Side-chain swaps in a minibinder against a Pseudomonas AraC regulator

The starting design was a 67-residue minibinder that laid two helices against an AraC transcriptional regulator from the Pseudomonas syringae group. Every structure and outcome here was predicted by computer, and none was tested at the bench.

Target sequence: MTLQSKGSQFSDLHAWINANLSSDLSVSSLADFMKMSERTFARKYSEINSFTPSKMVEQIRLEASRHMLVTSRTPLKTIAIQCGLGSEATFIRSFVKNYAVTPGEYRARFRSNTGS

Starting binder: PSPAEVFRMRMRLFQIRSRLISEVKGEAARRRRRHGGREVDREPRRSALRIIDIFDLLQRIVDRLQQ

Predicted structure:
Amino acid sequence: MTLQSKGSQFSDLHAWINANLSSDLSVSSLADFMKMSERTFARKYSEINSFTPSKMVEQIRLEASRHMLVTSRTPLKTIAIQCGLGSEATFIRSFVKNYAVTPGEYRARFRSNTGS
Amino acid sequence: PSPAEVFRMRMRLFQIRSRLISEVKGEAARRRRRHGGREVDREPRRSALRIIDIFDLLQRIVDRLQQ
């Protein structure tokens, strides 16, 4: 597997993650996709992209949920499932950790009177 | 810009947003401790909401750069 220095070497991985949000996206699964050991993958990914692999997955999932919050009325429980963020409670906790407001508050602000 | 470039821009925006939100949360916690739990200031919540507003706009701009 050849590494490229222009930062595009993980493009297939990122595309696969975006297409498989609700799947197992553990570091071991990502490392398998990249044909590397977990330790090698985690080190190389973090050095090149300034994120850990687990943080990257979390952010991709949360961004997908943010998009669903503002483009639809999909219930929070369904968003959590479809984005691979676990239970509704786990989704809310992760969202607040990263955005400082609840998903409901975020939706209300950016959908204008969405109400829930 | 290429899909890879757009992805890097999104992750950079996330890094900056996360740092700013952490600063707001840390400042709010220090203020609450100093005032013994009294309500002193709504500024930290307004600051968090302003940060979120700005970054939602920036995310939408980055989305359009793929077009």

Along the binder's first helix, Phe7 packed on the target's His14 and Ile60, and Met11 on its Phe51, Met56 and Gln59. Farther along, the binder's Arg17, Ile21 and Lys25 covered the target's Tyr99 and Ala100. The second helix set Ile52 against the target's Tyr99, Tyr106 and Phe110, while its Asp53 and Asp56 formed salt bridges with the target's Arg109 and Arg66, respectively. Each mutant carried one swap and was compared with the best design so far.

1. L49F, in the second helix, came out about level with the starting design in the prediction. The leucine had packed on the target's Arg109, and the larger ring also reached Val101 and Glu105. The wider contact brought no clear benefit, and the swap was not kept.

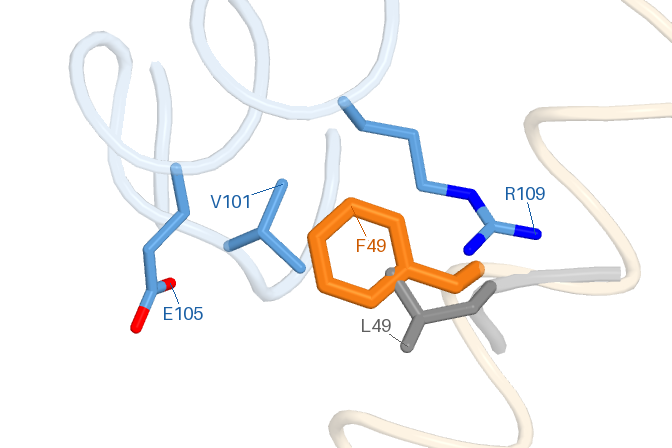
L49F beside the target's Val101, Glu105 and Arg109, with the old side chain gray, the new one orange and target residues blue. Dashes in these pictures mark polar contacts in a single prediction; some don't hold up in repeat predictions, and the text doesn't count them.

2. With I52V, also in the second helix, the prediction hardly moved. Valine, one carbon shorter, stayed on the target's Tyr106 and Phe110 but let go of Tyr99. That aromatic patch apparently tolerated a smaller branched side chain, and the starting design remained the reference.

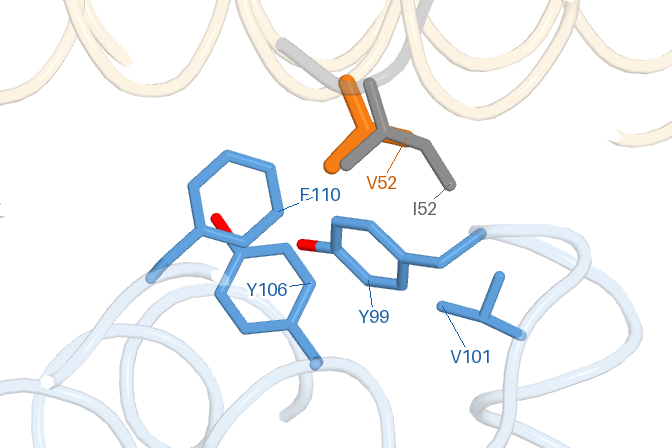
I52V with the target's Tyr99, Val101, Tyr106 and Phe110.

3. The first-helix swap F7Y came out behind in the prediction and was dropped. Phenylalanine had rested on the target's His14 and Ile60, whereas the tyrosine mutant could not be placed with confidence. The added hydroxyl may have lacked room or a polar partner, but so uncertain a model could not show that.

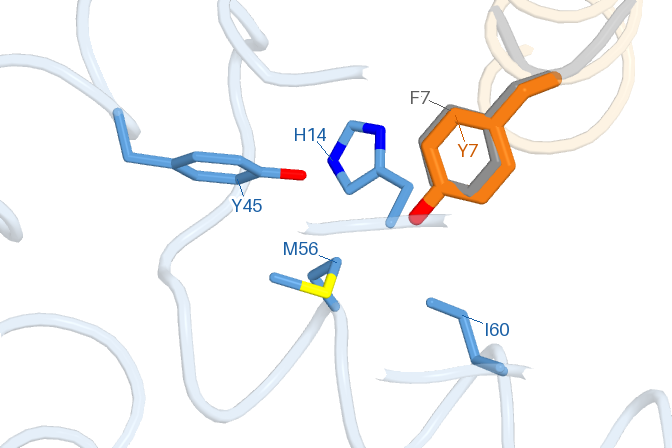
F7Y laid onto the earlier design's pose, near the target's His14, Tyr45, Met56 and Ile60.

4. K25R, farther along the first helix, came out ahead in the prediction. Lysine had simply leaned on the target's Ala100, but arginine hydrogen-bonded to the backbone of Val96 and Lys97. These lie near the end of a target helix, where free carbonyls would suit a guanidinium group. The binder's Met11 also gained the target's Ile60, and its Phe14 gained Leu62 and Asn98. This mutant became the best design so far.

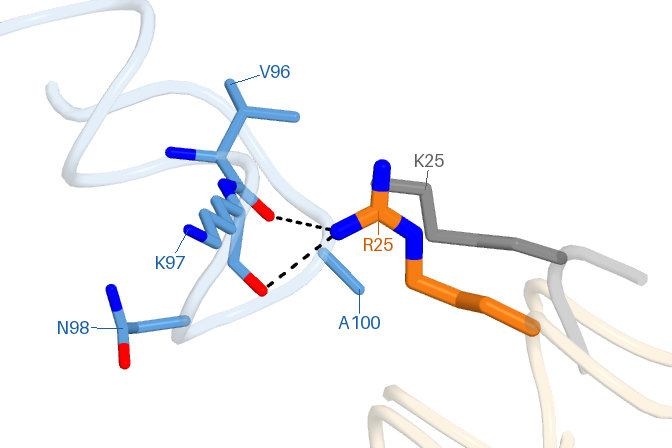
K25R with the target's Val96, Lys97, Asn98 and Ala100.

5. R45A put the design far behind in the prediction. In the best design so far, this second-helix arginine formed a salt bridge with the target's Glu105, while alanine made no lasting contact. The binder's Met11 and Phe14 also came off the target's Ile60 and Leu62, so the charge pair may have helped seat the whole binder. Arginine stayed.

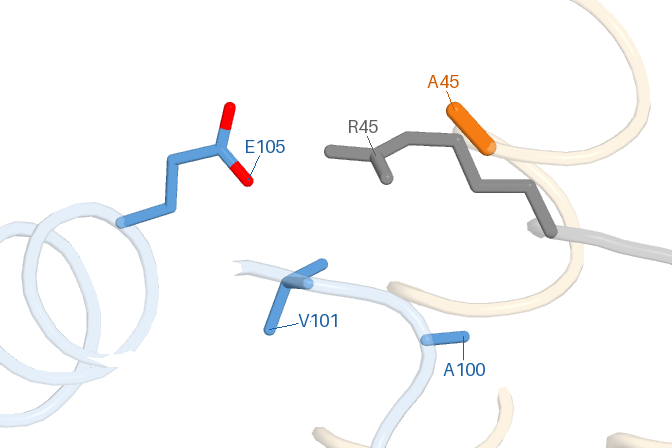
R45A near the target's Ala100, Val101 and Glu105.

6. At the same position, R45N came out behind in the prediction. Asparagine only grazed the target's Val101, and the Glu105 salt bridge was gone. The binder's Gln15 gained a hydrogen bond to the backbone of the target's Ser50, but its Met11 and Phe14 lost packing. Polarity alone seemed a poor substitute for arginine's reach and charge, and the swap was discarded.

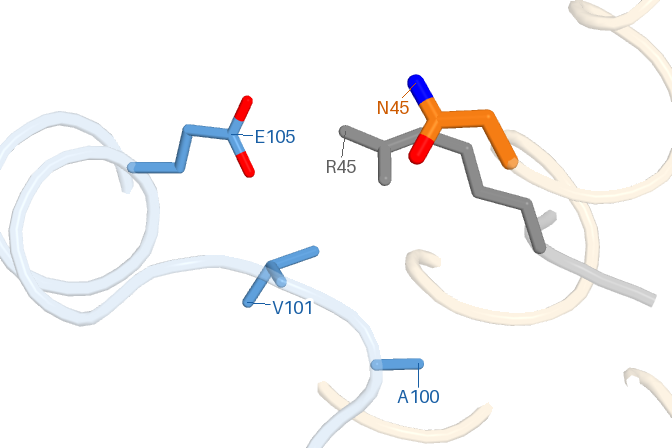
R45N near the target's Ala100, Val101 and Glu105.

7. F7Y, now on the K25R background, came out far behind in the prediction and was set aside. Once more, a design with phenylalanine on the target's His14 and Ile60 gave way to one with no reliable placement. The repeat strengthened the case against tyrosine here without revealing the cause.

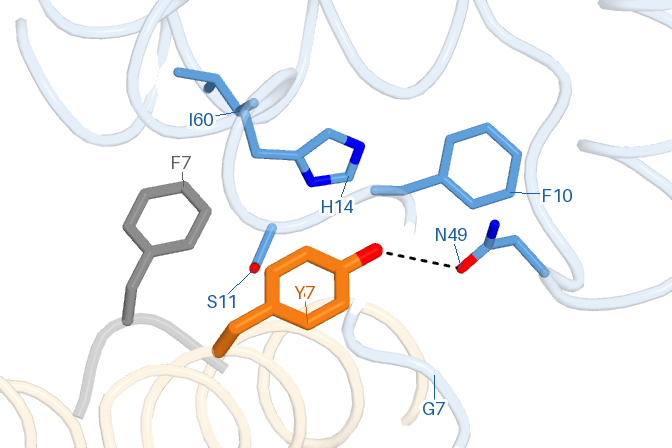
F7Y among the target's Gly7, Phe10, Ser11, His14, Asn49 and Ile60.

8. P44L, in the second helix, carried the design far ahead in the prediction. Neither residue touched the target consistently, but the binder shifted its pose. Its Ala4 now met the target's Gly7, and its Arg8 packed on the target's Lys6 and hydrogen-bonded to that backbone. Meanwhile its Phe7, Met11 and Phe14 left the target's Ile60, Gln59 and Leu62, respectively. Proline lacks the amide hydrogen used in helical bonding, so leucine may have acted through the shape or stability of the helix. The swap joined K25R in the best design so far.

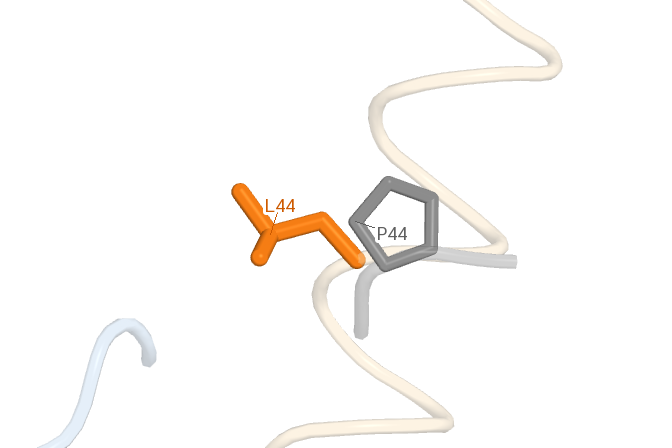
P44L with the old binder laid onto the new pose and no target residue close enough to draw.

9. R17Q, in the first helix, came out behind in the prediction. Arginine had formed a salt bridge with the target's Glu63, despite lying near the like-charged Arg66, and glutamine merely brushed Tyr99. The binder's Arg10 took up a bridge to that glutamate, but apparently did not make up the loss. Arg17 was retained.

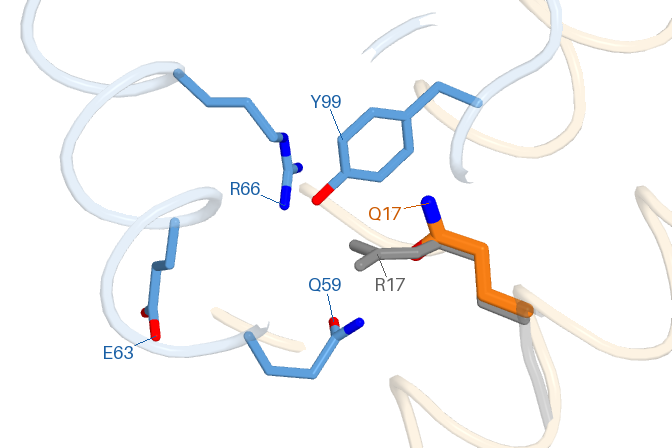
R17Q with the target's Gln59, Glu63, Arg66 and Tyr99.

10. L49F, this time alongside K25R and P44L, came out ahead in the prediction. In the shifted pose, leucine already touched the target's Val101, Arg109 and Phe110, and the ring added Tyr106. The new seating may explain why a previously neutral swap now helped, by bringing the ring against aromatic neighbors. The binder's Ile21 also gained the target's Ala100, while its Arg25 traded backbone hydrogen bonds for packing on the target's Val96. The triple mutant became the best design so far.

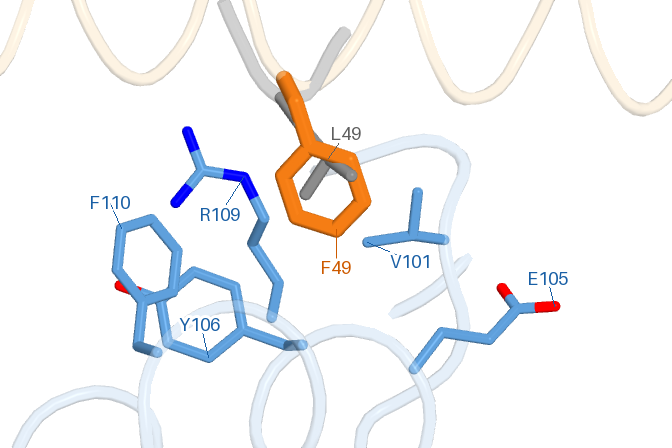
L49F with the target's Val101, Glu105, Tyr106, Arg109 and Phe110.

11. I52L left the design behind in the prediction and was not adopted. Isoleucine by then touched only the target's Tyr99, and leucine reached Tyr106 and Phe110 as well. However, the binder's Arg17 lost its bridge to the target's Glu63, and its Leu44 and Arg45 came off the target's Ala100 and Val101. Leucine's different branching may have improved local contact at the expense of the surrounding fit.

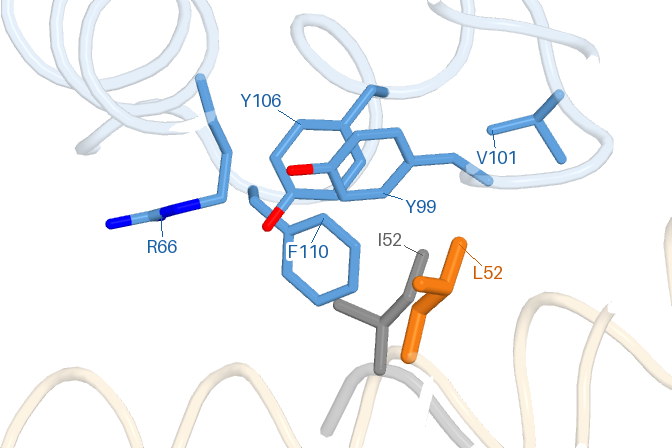
I52L with the target's Arg66, Tyr99, Val101, Tyr106 and Phe110.

12. Q66G, at the far end of the second helix, made little difference to the prediction. Neither residue held a contact with the target, although the binder's Arg45 lost its packing on the target's Glu105. Glycine's flexibility probably cost little so near the terminus. The best design so far was unchanged.

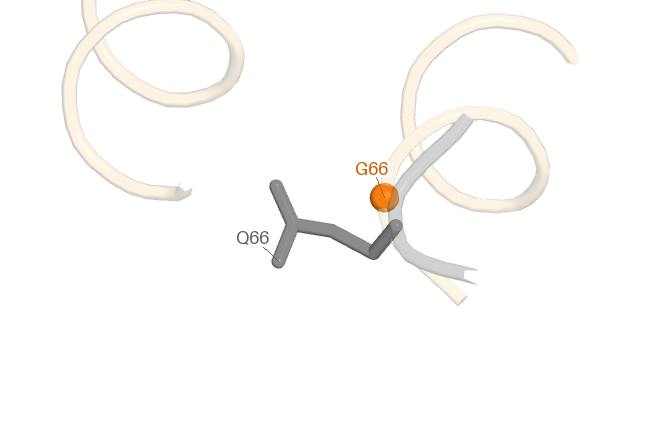
Q66G, with no target residue close enough to draw.

13. The S2K mutant, altered in the loop before the first helix, came out roughly even in the prediction. Serine had skimmed the target's Ser5, and the longer lysine packed against it. A contact between two probably mobile chain ends seemed to add little, and it was not carried forward.

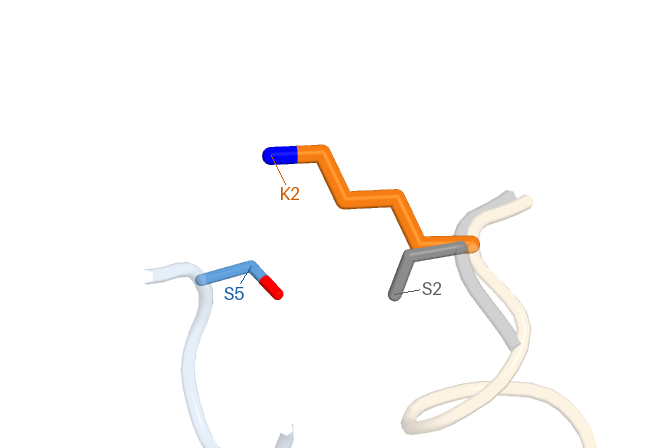
S2K beside the target's Ser5.

14. For Q59E, in the second helix, the prediction was again essentially level. Glutamine no longer had a steady partner, and glutamate put a negative charge near the target's Glu63. Any repulsion seemed mild, perhaps softened by solvent or nearby arginines. Glutamine was kept.

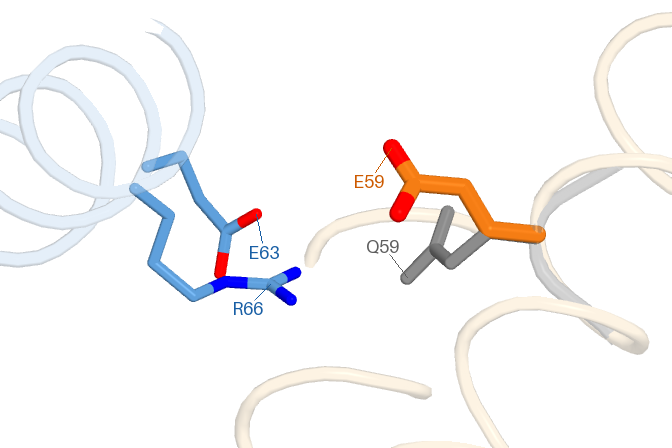
Q59E near the target's Glu63 and Arg66.

15. F7S came out behind in the prediction and was passed over. The ring had packed on the target's His14 and Phe51, whereas serine offered only a hydrogen bond to His14. The binder's Arg8 also lost its hold on the target's Lys6 and Asn49. Taken with the tyrosine mutants, this suggested that the site favored a bulky side chain without a polar tip.

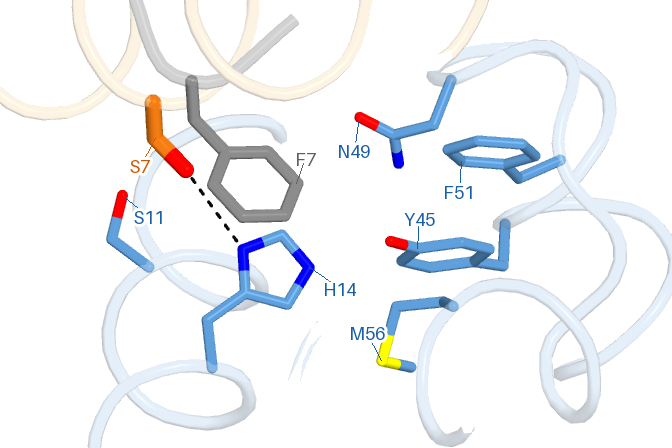
F7S among the target's Ser11, His14, Tyr45, Asn49, Phe51 and Met56.

16. With F49D, the design fell far behind in the prediction. Aspartate formed a salt bridge with the target's Arg109 but gave up the ring's packing on Val101, Tyr106, Arg109 and Phe110. The binder's Arg8 and Arg17 also lost their links to the target's Lys6 and Glu63. A charge pair was apparently poor compensation for uncovering a largely hydrophobic patch, and phenylalanine stayed.

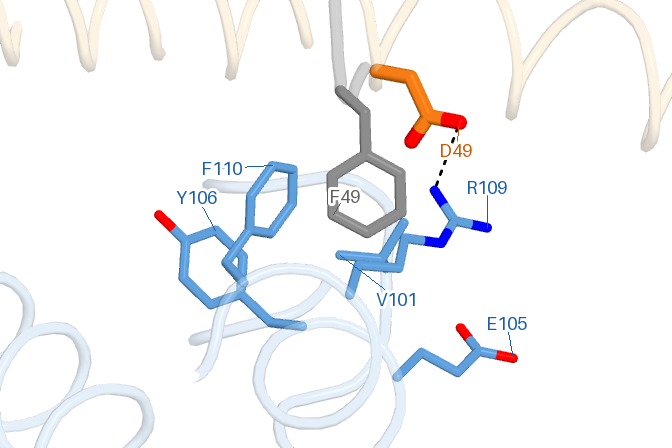
F49D with the target's Val101, Glu105, Tyr106, Arg109 and Phe110.

17. R25D came out behind in the prediction and was not kept. Arginine had packed on the target's Val96 and Ala100, while the short aspartate found no stable contact. A negative charge would also be expected to sit poorly near the carbonyls at that helix end. Elsewhere, the binder's Arg17 exchanged its bridge to the target's Glu63 for a hydrogen bond to Tyr99.

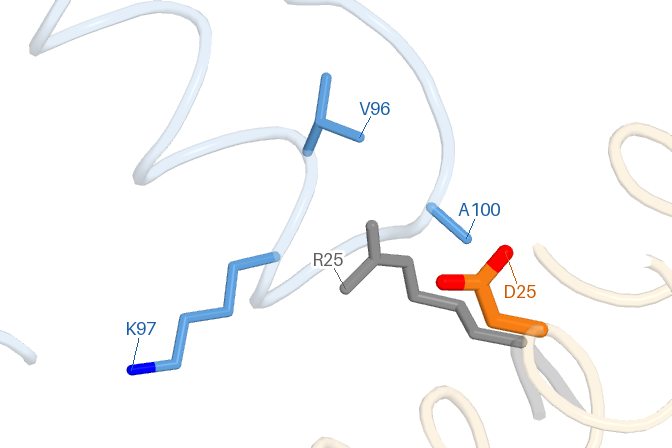
R25D near the target's Val96, Lys97 and Ala100.

The best design overall was mutant 10, carrying K25R, P44L and L49F. It came out far ahead of the starting design in the prediction, with a confidently modelled interface.

Final binder: PSPAEVFRMRMRLFQIRSRLISEVRGEAARRRRRHGGREVDRELRRSAFRIIDIFDLLQRIVDRLQQ

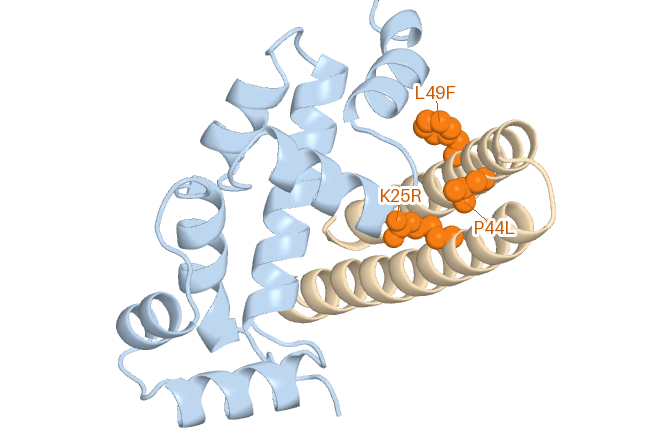
The whole final complex, with the target pale blue, the binder pale orange and the side chains changed from the start as orange spheres.

The predictions favored a binder that covered two hydrophobic patches. On the target's His14, Phe51 and Ile60 sat the binder's Phe7 and Met11, with phenylalanine preferred at 7 over tyrosine or serine. The surface from the target's Tyr99 to Phe110 was covered by the binder's Ile21, Phe49 and Ile52. Position 49 did best with an aromatic ring once the pose had shifted, while 52 tolerated valine in the starting pose and later disfavored leucine. At 44, leucine was much preferred to proline, probably for indirect reasons.

Around these patches, the predictions favored arginine at binder position 17 facing the target's Glu63, at 45 facing Glu105, and at 25 beside Val96 and Ala100. The binder's Asp53 and Asp56 paired with the target's Arg109 and Arg66 at both start and finish, though neither was varied. The swaps at binder positions 2, 59 and 66 mattered little. The changes to avoid, as modelled, were replacing those arginines with short neutral or acidic residues and trading the ring at 7 or 49 for a small polar side chain, even one that gained a hydrogen bond or salt bridge.